User: The target is an HPt domain-containing protein from Bacteroidota.

Target sequence: MDSKKLFDLANLSEMLGGDKNAIYQMVKIFLQATPESMNELNICYKKNDLNGVSKLAHKLKSSIDIFCVNDIKQDIRRLENNTRDNINIDELPDLVQKINTILTLAIEQVKAEKEVLNKEFLQNENAQKV

Starting minibinder: MPPTIEELEEYLEELKRLMEAIEKGEIKIDDEEDFEKIRAIMIDVARRYARDDPDEARKMEKLFNMAEDPRLLVALLYFLYNAIERAANRLKQ

This is the structural model for those sequences.
């Protein structure tokens, strides 16, 4: 019934000392970089380029950890390691599918959060100008 | 003892040189060795900047170590620069 939140900004906010502009910039980068890395990973996967998949999984792991997309933290690590080491390759279709599904949903949730942050940011700028 | 204005301005110059080297392509953010050099400089500056606040220094170091995507690391470089710039500006008042 209830939609599950797939990301969390609390840890990022704490590490940035509550700097709302820095949080907003990190959110913007996530929304630019994550879809691009997903697309590149999928291209490498279709070409059976395991080294490329491993490198893109490594980049995505960064975004997954920082934005706490916890449902796929282990899956992205397994994808990176298995493609790097050329092991358990028969598991790749399920790993890639789950990662794509969860990240696509998380990206939509982060887009909605960006809108909230944008409104809050503009309100704070007006208050500081007064 | 917190950093002096002169020290903060030195840190800003160090980070500015790094930013310029990245913009000019002299340091390649998609090269593993250069990427780790960038991270190391950022961590070193953060430790000196926050030497009076070990928890702040550790939080920044943890975050910089989590960033394996070049665009994320560069965004954090700007965050560090802006934080130090604000601190320097407060001391100049």
């Amino acid at each position: 019934m209830d939609s599950k939140k797939l990301f969390d900004l609390a840890n990022l906010s704490e590490m940035l000392g509550g700097d709302k502009n820095a949080i907003y910039q990190m959110v913007k980068i996530f929304l630019q970089a994550t879809p691009e890395s997903m697309n590149e990973l999928n291209i490498c996967y279709k070409k059976n380029d395991l080294n490329g998949v491993s490198k893109l999984a490594h980049k995505l792991k960064s975004s997954i950890d920082i934005f706490c997309v916890n449902d796929i933290k282990q899956d992205i690590r397994r994808l990176e390691n298995n493609t790097r080491d050329n092991i358990n390759i028969d598991e790749l279709p399920d790993l890639v599918q789950k990662i794509n599904t969860i990240l696509t949903l998380a990206i939509e949730q982060v887009k909605a959060e960006k809108e909230v942050l944008n409104k809050e940011f503009l309100q704070n700028e007006n208050a500081q100008k007064v | 003892m917190p950093p002096t204005i002169e020290e903060l301005e030195e840190y800003l110059e160090e980070l500015k040189r790094l930013m310029e080297a990245i913009e000019k392509g002299e340091i390649k953010i998609d090269d593993e060795e250069d990427f780790e050099k960038i991270r190391a400089i950022m961590i070193d500056v953060a430790r000196r900047y926050a030497r009076d606040d070990p928890d702040e220094a550790r939080k920044m170091e943890k975050l910089f170590n989590m960033a394996e995507d070049p665009r994320l690391l560069v965004a954090l470089l700007y965050f560090l620069y802006n934080a130090i710039e604000r601190a320097a500006n407060r001391l100049k008042q």

Advisor: All structures and binding outcomes here are computational predictions, and none has been measured.

User: What does K59→A/R71→M, in binder helices 3 and 4, do to the starting template?

Advisor: Predicted binding is sharply reduced. In the template, binder K59 forms a salt bridge with target E14, and binder R71 forms one with target E36. Neither replacement is charged, and the design has no reliable docked position. The lost bridges are a likely cause, though their effects can't be separated.

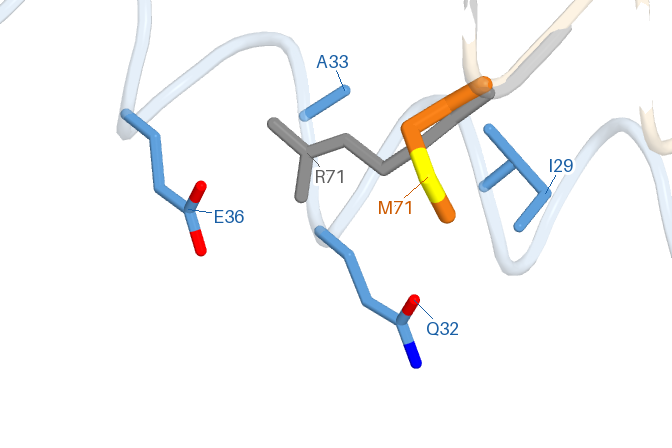
R71→M, overlaid on the template's pose, with the old side chain gray, the new one orange and target I29, Q32, A33 and E36 blue. Dashes in these pictures mark polar contacts in a single prediction; the text counts only contacts that most of the models share.

User: What about D69→E/R71→K, in the binder's loop and helix 4?

Advisor: Predicted binding is essentially unchanged, so the template stays. Lysine keeps the bridge to target E36 while shifting from A33 to I29, and the longer binder E69 reaches target A33. Either positive side chain seems to serve at 71.

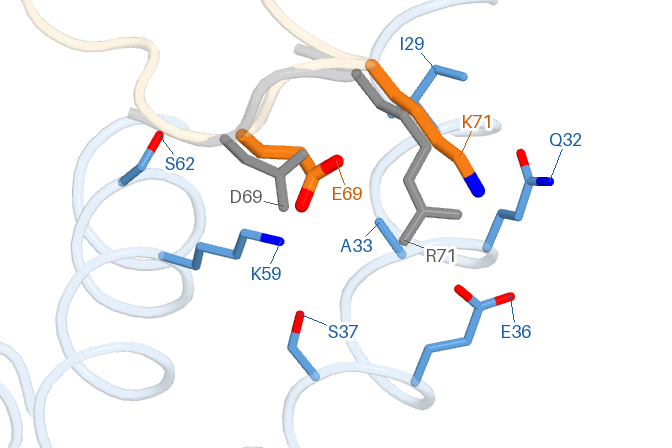
D69→E/R71→K near target I29, A33 and E36.

User: And E56→R, in binder helix 3?

Advisor: Predicted binding is improved, and this becomes the template. Neither side chain touches the target consistently, so contacts don't explain the gain. Longer-range electrostatics might contribute.

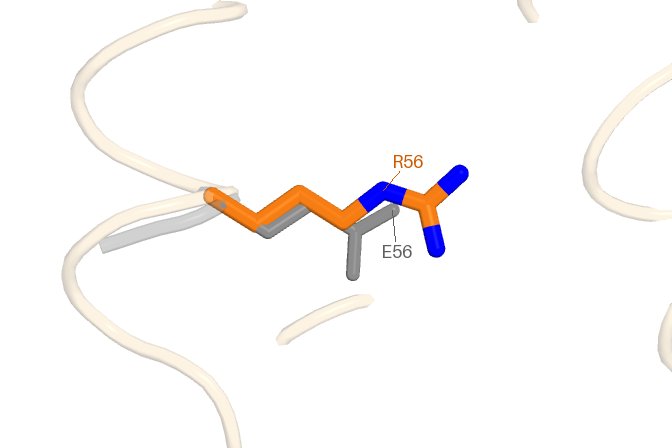
E56→R, with no target residue close enough to show.

User: How does A67→I in the loop fare?

Advisor: It reduces predicted binding and is dropped. Alanine only grazes target S62 and I66, whereas isoleucine rests against I66. Binder D69 gains contact with target K59, but binder L63 loses target I66, so the added bulk may disturb nearby packing.

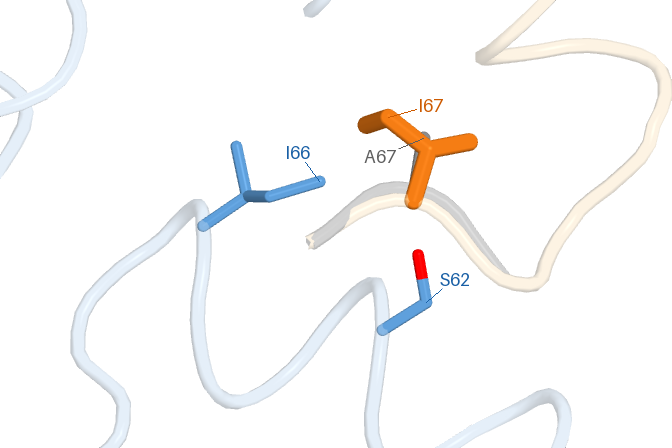
A67→I beside target S62 and I66.

User: What happens with K62→F/E68→D, in helix 3 and the loop?

Advisor: Predicted binding holds steady, and neither mutation is kept. Phenylalanine lies against target M15 as lysine did. Aspartate gives up some packing against target S62 but retains the backbone hydrogen bond there, along with a hydrogen bond to target H58.

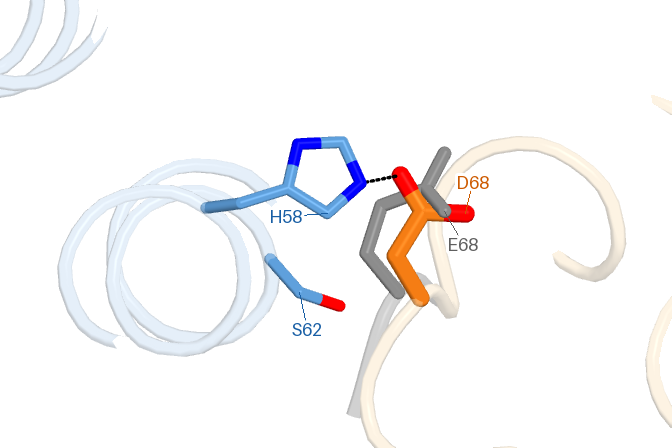
E68→D beside target H58 and S62.

User: And L63→M, in helix 3?

Advisor: Predicted binding is greatly reduced, so the template keeps leucine, which nestles among target L12, M15, L16 and I66. Methionine misses L16, and binder F79 loses its contact with target D19. This hydrophobic patch seems to prefer leucine's branched shape to a flexible, unbranched chain.

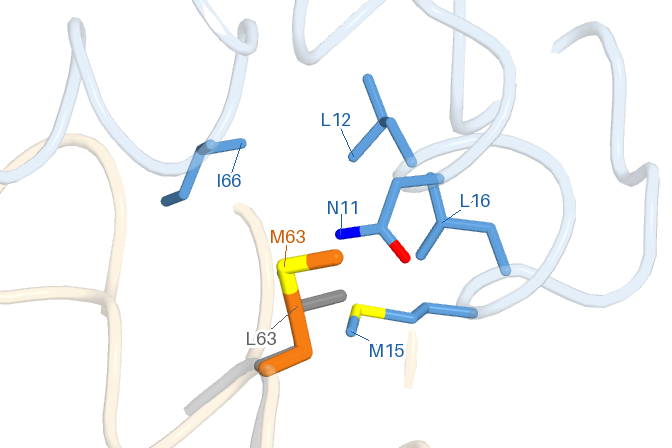
L63→M among target L12, M15, L16 and I66.

User: What does E68→K/D69→A do in the loop?

Advisor: The pair is dropped, as predicted binding is heavily reduced. Lysine still touches target H58 and S62 but loses the hydrogen bonds to both. Binder A69 picks up a backbone bond to S62, while binder M66 loses its own. Replacing both acids may suit the nearby target K59 poorly, but neither mutation can be singled out.

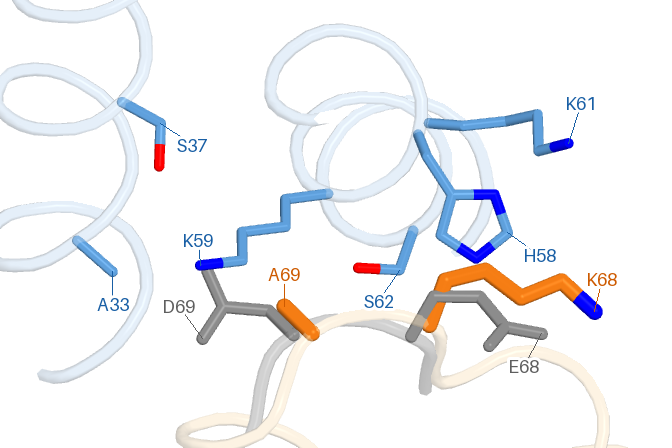
E68→K/D69→A near target H58, K59 and S62.

User: What about D69→S alone?

Advisor: Predicted binding is severely reduced, and aspartate stays. It only brushes the target, yet with serine, binder K62 loses target M15, binder L72 loses target I29, and binder E68 loses its backbone bond to target S62. An acid here may position the loop, perhaps through attraction to target K59.

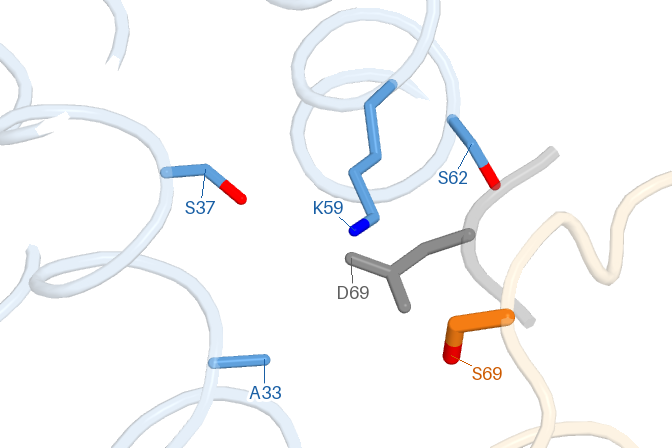
D69→S near target A33, S37, K59 and S62.

User: And M66→F/D69→E, in helix 3 and the loop?

Advisor: This design has reduced predicted binding and is set aside. Phenylalanine keeps target M15, I66 and the backbone bond to S62, but loses D65. Binder E69 reaches target A33 and K59. The rigid ring may fit less well, though it isn't tested alone.

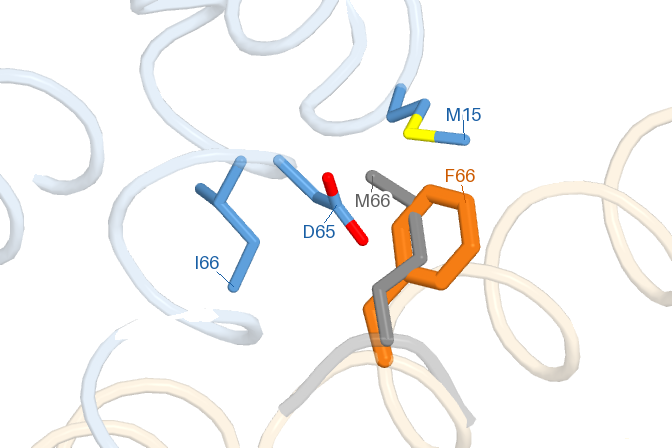
M66→F beside target M15, D65 and I66.

User: How does D69→E fare with L76→A, in helix 4?

Advisor: Together they improve predicted binding and enter the template. Binder E69 contacts target A33 and makes a backbone hydrogen bond to S62. Alanine largely withdraws from target M26, and binder L63 loses target L12. A smaller residue at 76 might let the loop settle, but the credit belongs to the pair.

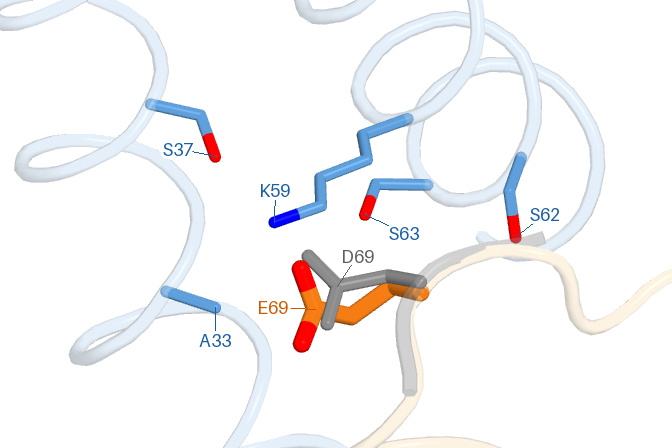
D69→E near target A33, K59 and S62.

User: What about E69→L/F79→K, in the loop and helix 4?

Advisor: Predicted binding is drastically reduced, with no dependable bound arrangement, so the template stands. The design removes the loop acid beside target A33 and S62, and puts a charge where a ring covered target L16, D19 and A22. Either could be responsible.

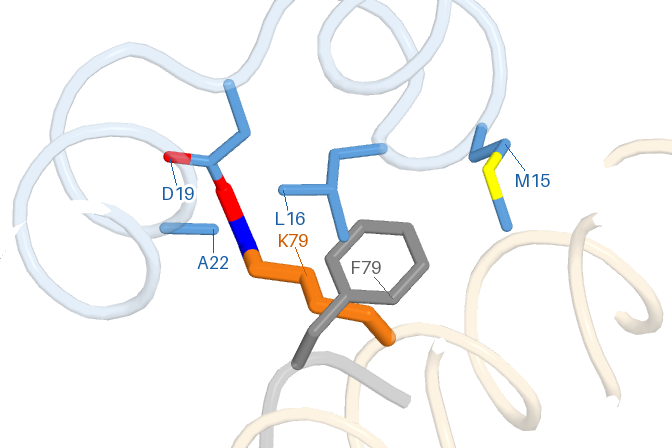
F79→K near target L16, D19 and A22.

User: And F79→Y?

Advisor: Predicted binding is about the same, and phenylalanine stays. Tyrosine keeps the contacts with target L16, D19 and A22 and adds a hydrogen bond to the L16 backbone. That bond may only repay the cost of taking the hydroxyl out of water.

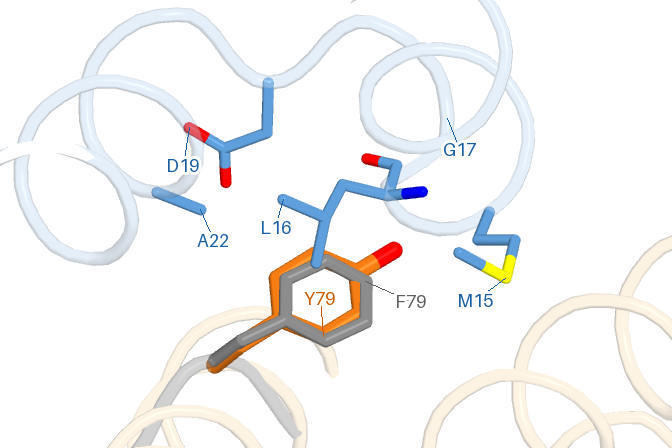
F79→Y beside target L16, D19 and A22.

User: What does E68→I do in the loop?

Advisor: It leaves predicted binding unchanged and isn't adopted. Isoleucine preserves the contacts with target H58 and S62, including the backbone bond, although binder L72 loses target M26. Position 68 apparently needs no acid in this template.

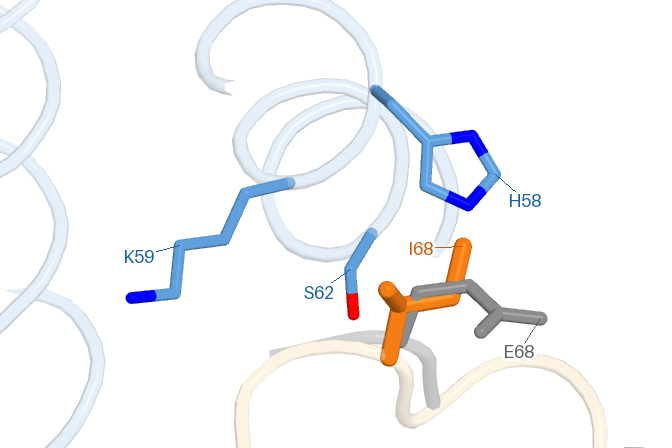
E68→I beside target H58, K59 and S62.

User: And L72→W, in helix 4?

Advisor: There is no clear change in predicted binding, so the template stays. Tryptophan extends beyond leucine's partners, target M26 and I29, to F30, S62, I66 and F67, and binder R56 gains a hydrogen bond to the target M15 backbone. However, binder L63, E68 and E69 lose packing against target L16, S62 and A33 respectively, which may cancel the gains.

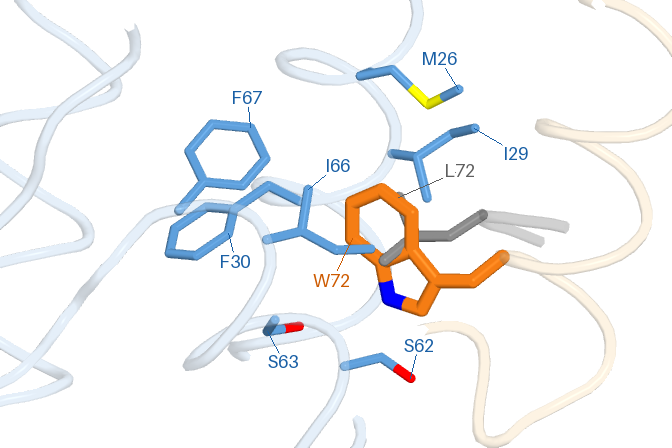
L72→W among target M26, I29, F30, I66 and F67.

User: What about A67→I/L72→H, in the loop and helix 4?

Advisor: Predicted binding is improved, and both join the template. Histidine keeps target M26 and I29, reaches F30 and hydrogen-bonds to the M26 backbone. Binder E69 gains a salt bridge with target K59, while binder I67 only skims the target. Since A67→I alone hurt an earlier template, the compact polar ring is the likelier contributor, but it isn't isolated.

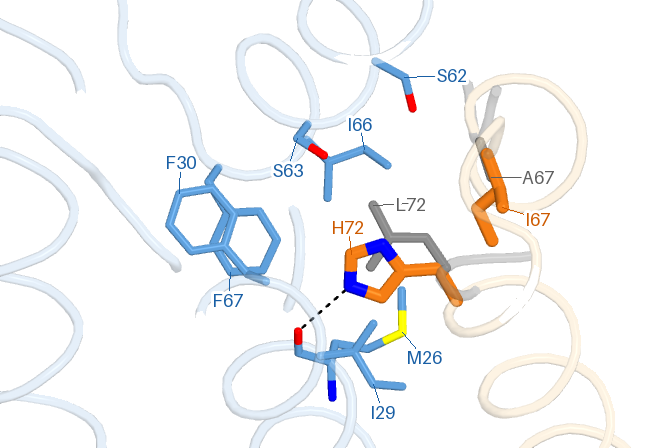
A67→I/L72→H near target M26, I29, F30 and I66.

User: How does M66→I in helix 3 fare?

Advisor: Predicted binding is effectively unchanged, and methionine remains. Isoleucine loses target M15 and D65 but keeps target I66 and the backbone bond to S62, which suggests the lost contacts are dispensable here.

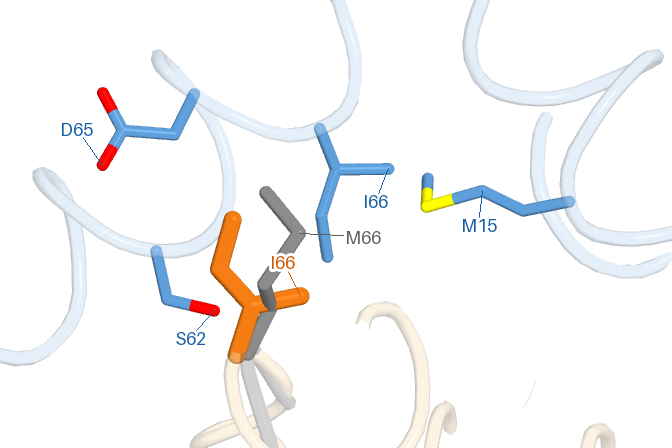
M66→I near target M15, S62, D65 and I66.

User: And F79→W, in helix 4?

Advisor: Predicted binding stays level, so the template keeps phenylalanine. Tryptophan covers the same target L16, D19 and A22, adding hydrogen bonds to D19 and the L16 backbone. As with tyrosine, the ring seems to matter more than the extra bonds.

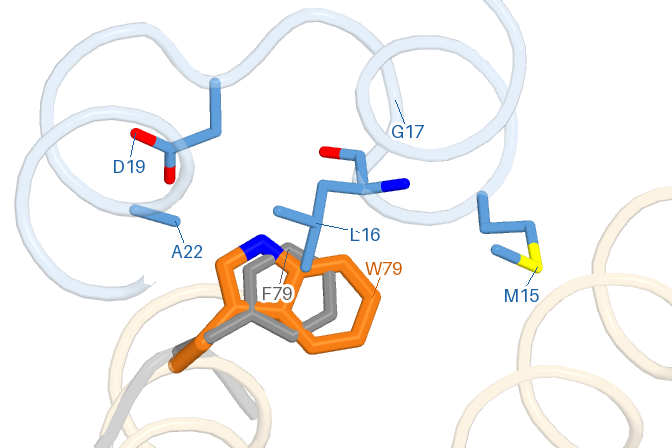
F79→W beside target L16, D19 and A22.

User: Which design is best overall?

Advisor: The one carrying E56→R/A67→I/D69→E/L72→H/L76→A. Its predicted binding is greatly improved over the start, and its interface is modelled with confidence.

Final sequence: MPPTIEELEEYLEELKRLMEAIEKGEIKIDDEEDFEKIRAIMIDVARRYARDDPDRARKMEKLFNMIEEPRHLVAALYFLYNAIERAANRLKQ

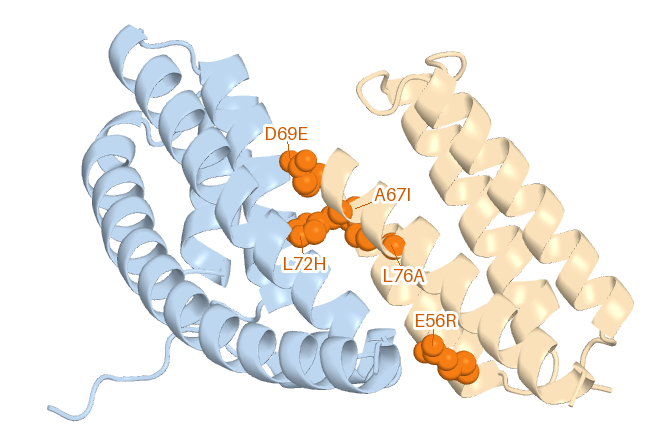
The final complex, with the target pale blue, the binder pale orange and the mutated side chains as orange spheres.

User: What does this target want from a binder?

Advisor: The predictions favor hydrophobic packing flanked by complementary charges. That means leucine at binder 63 against target M15, L16 and I66, and an aromatic ring at binder 79 over target L16 and A22. Binder H72 lies against target M26, I29 and F30, and is favored in combination with binder I67 and A76.

An acid is preferred at binder 69, near target K59. The best design also pairs binder K59, R71 and R86 with target E14, E36 and D19 respectively, though 86 is never varied. Binder R56 helps without an evident contact. Binder 66 and 68 make backbone bonds to target S62, and each tolerates isoleucine.

The predictions argue against methionine at binder 63, removing the acid at 69, and neutralizing 59 and 71 together. Lysine at 68 or 79 and phenylalanine at 66 are suspect, but appear only alongside other mutations. Larger rings at 72 or 79 add contacts without improving predicted binding.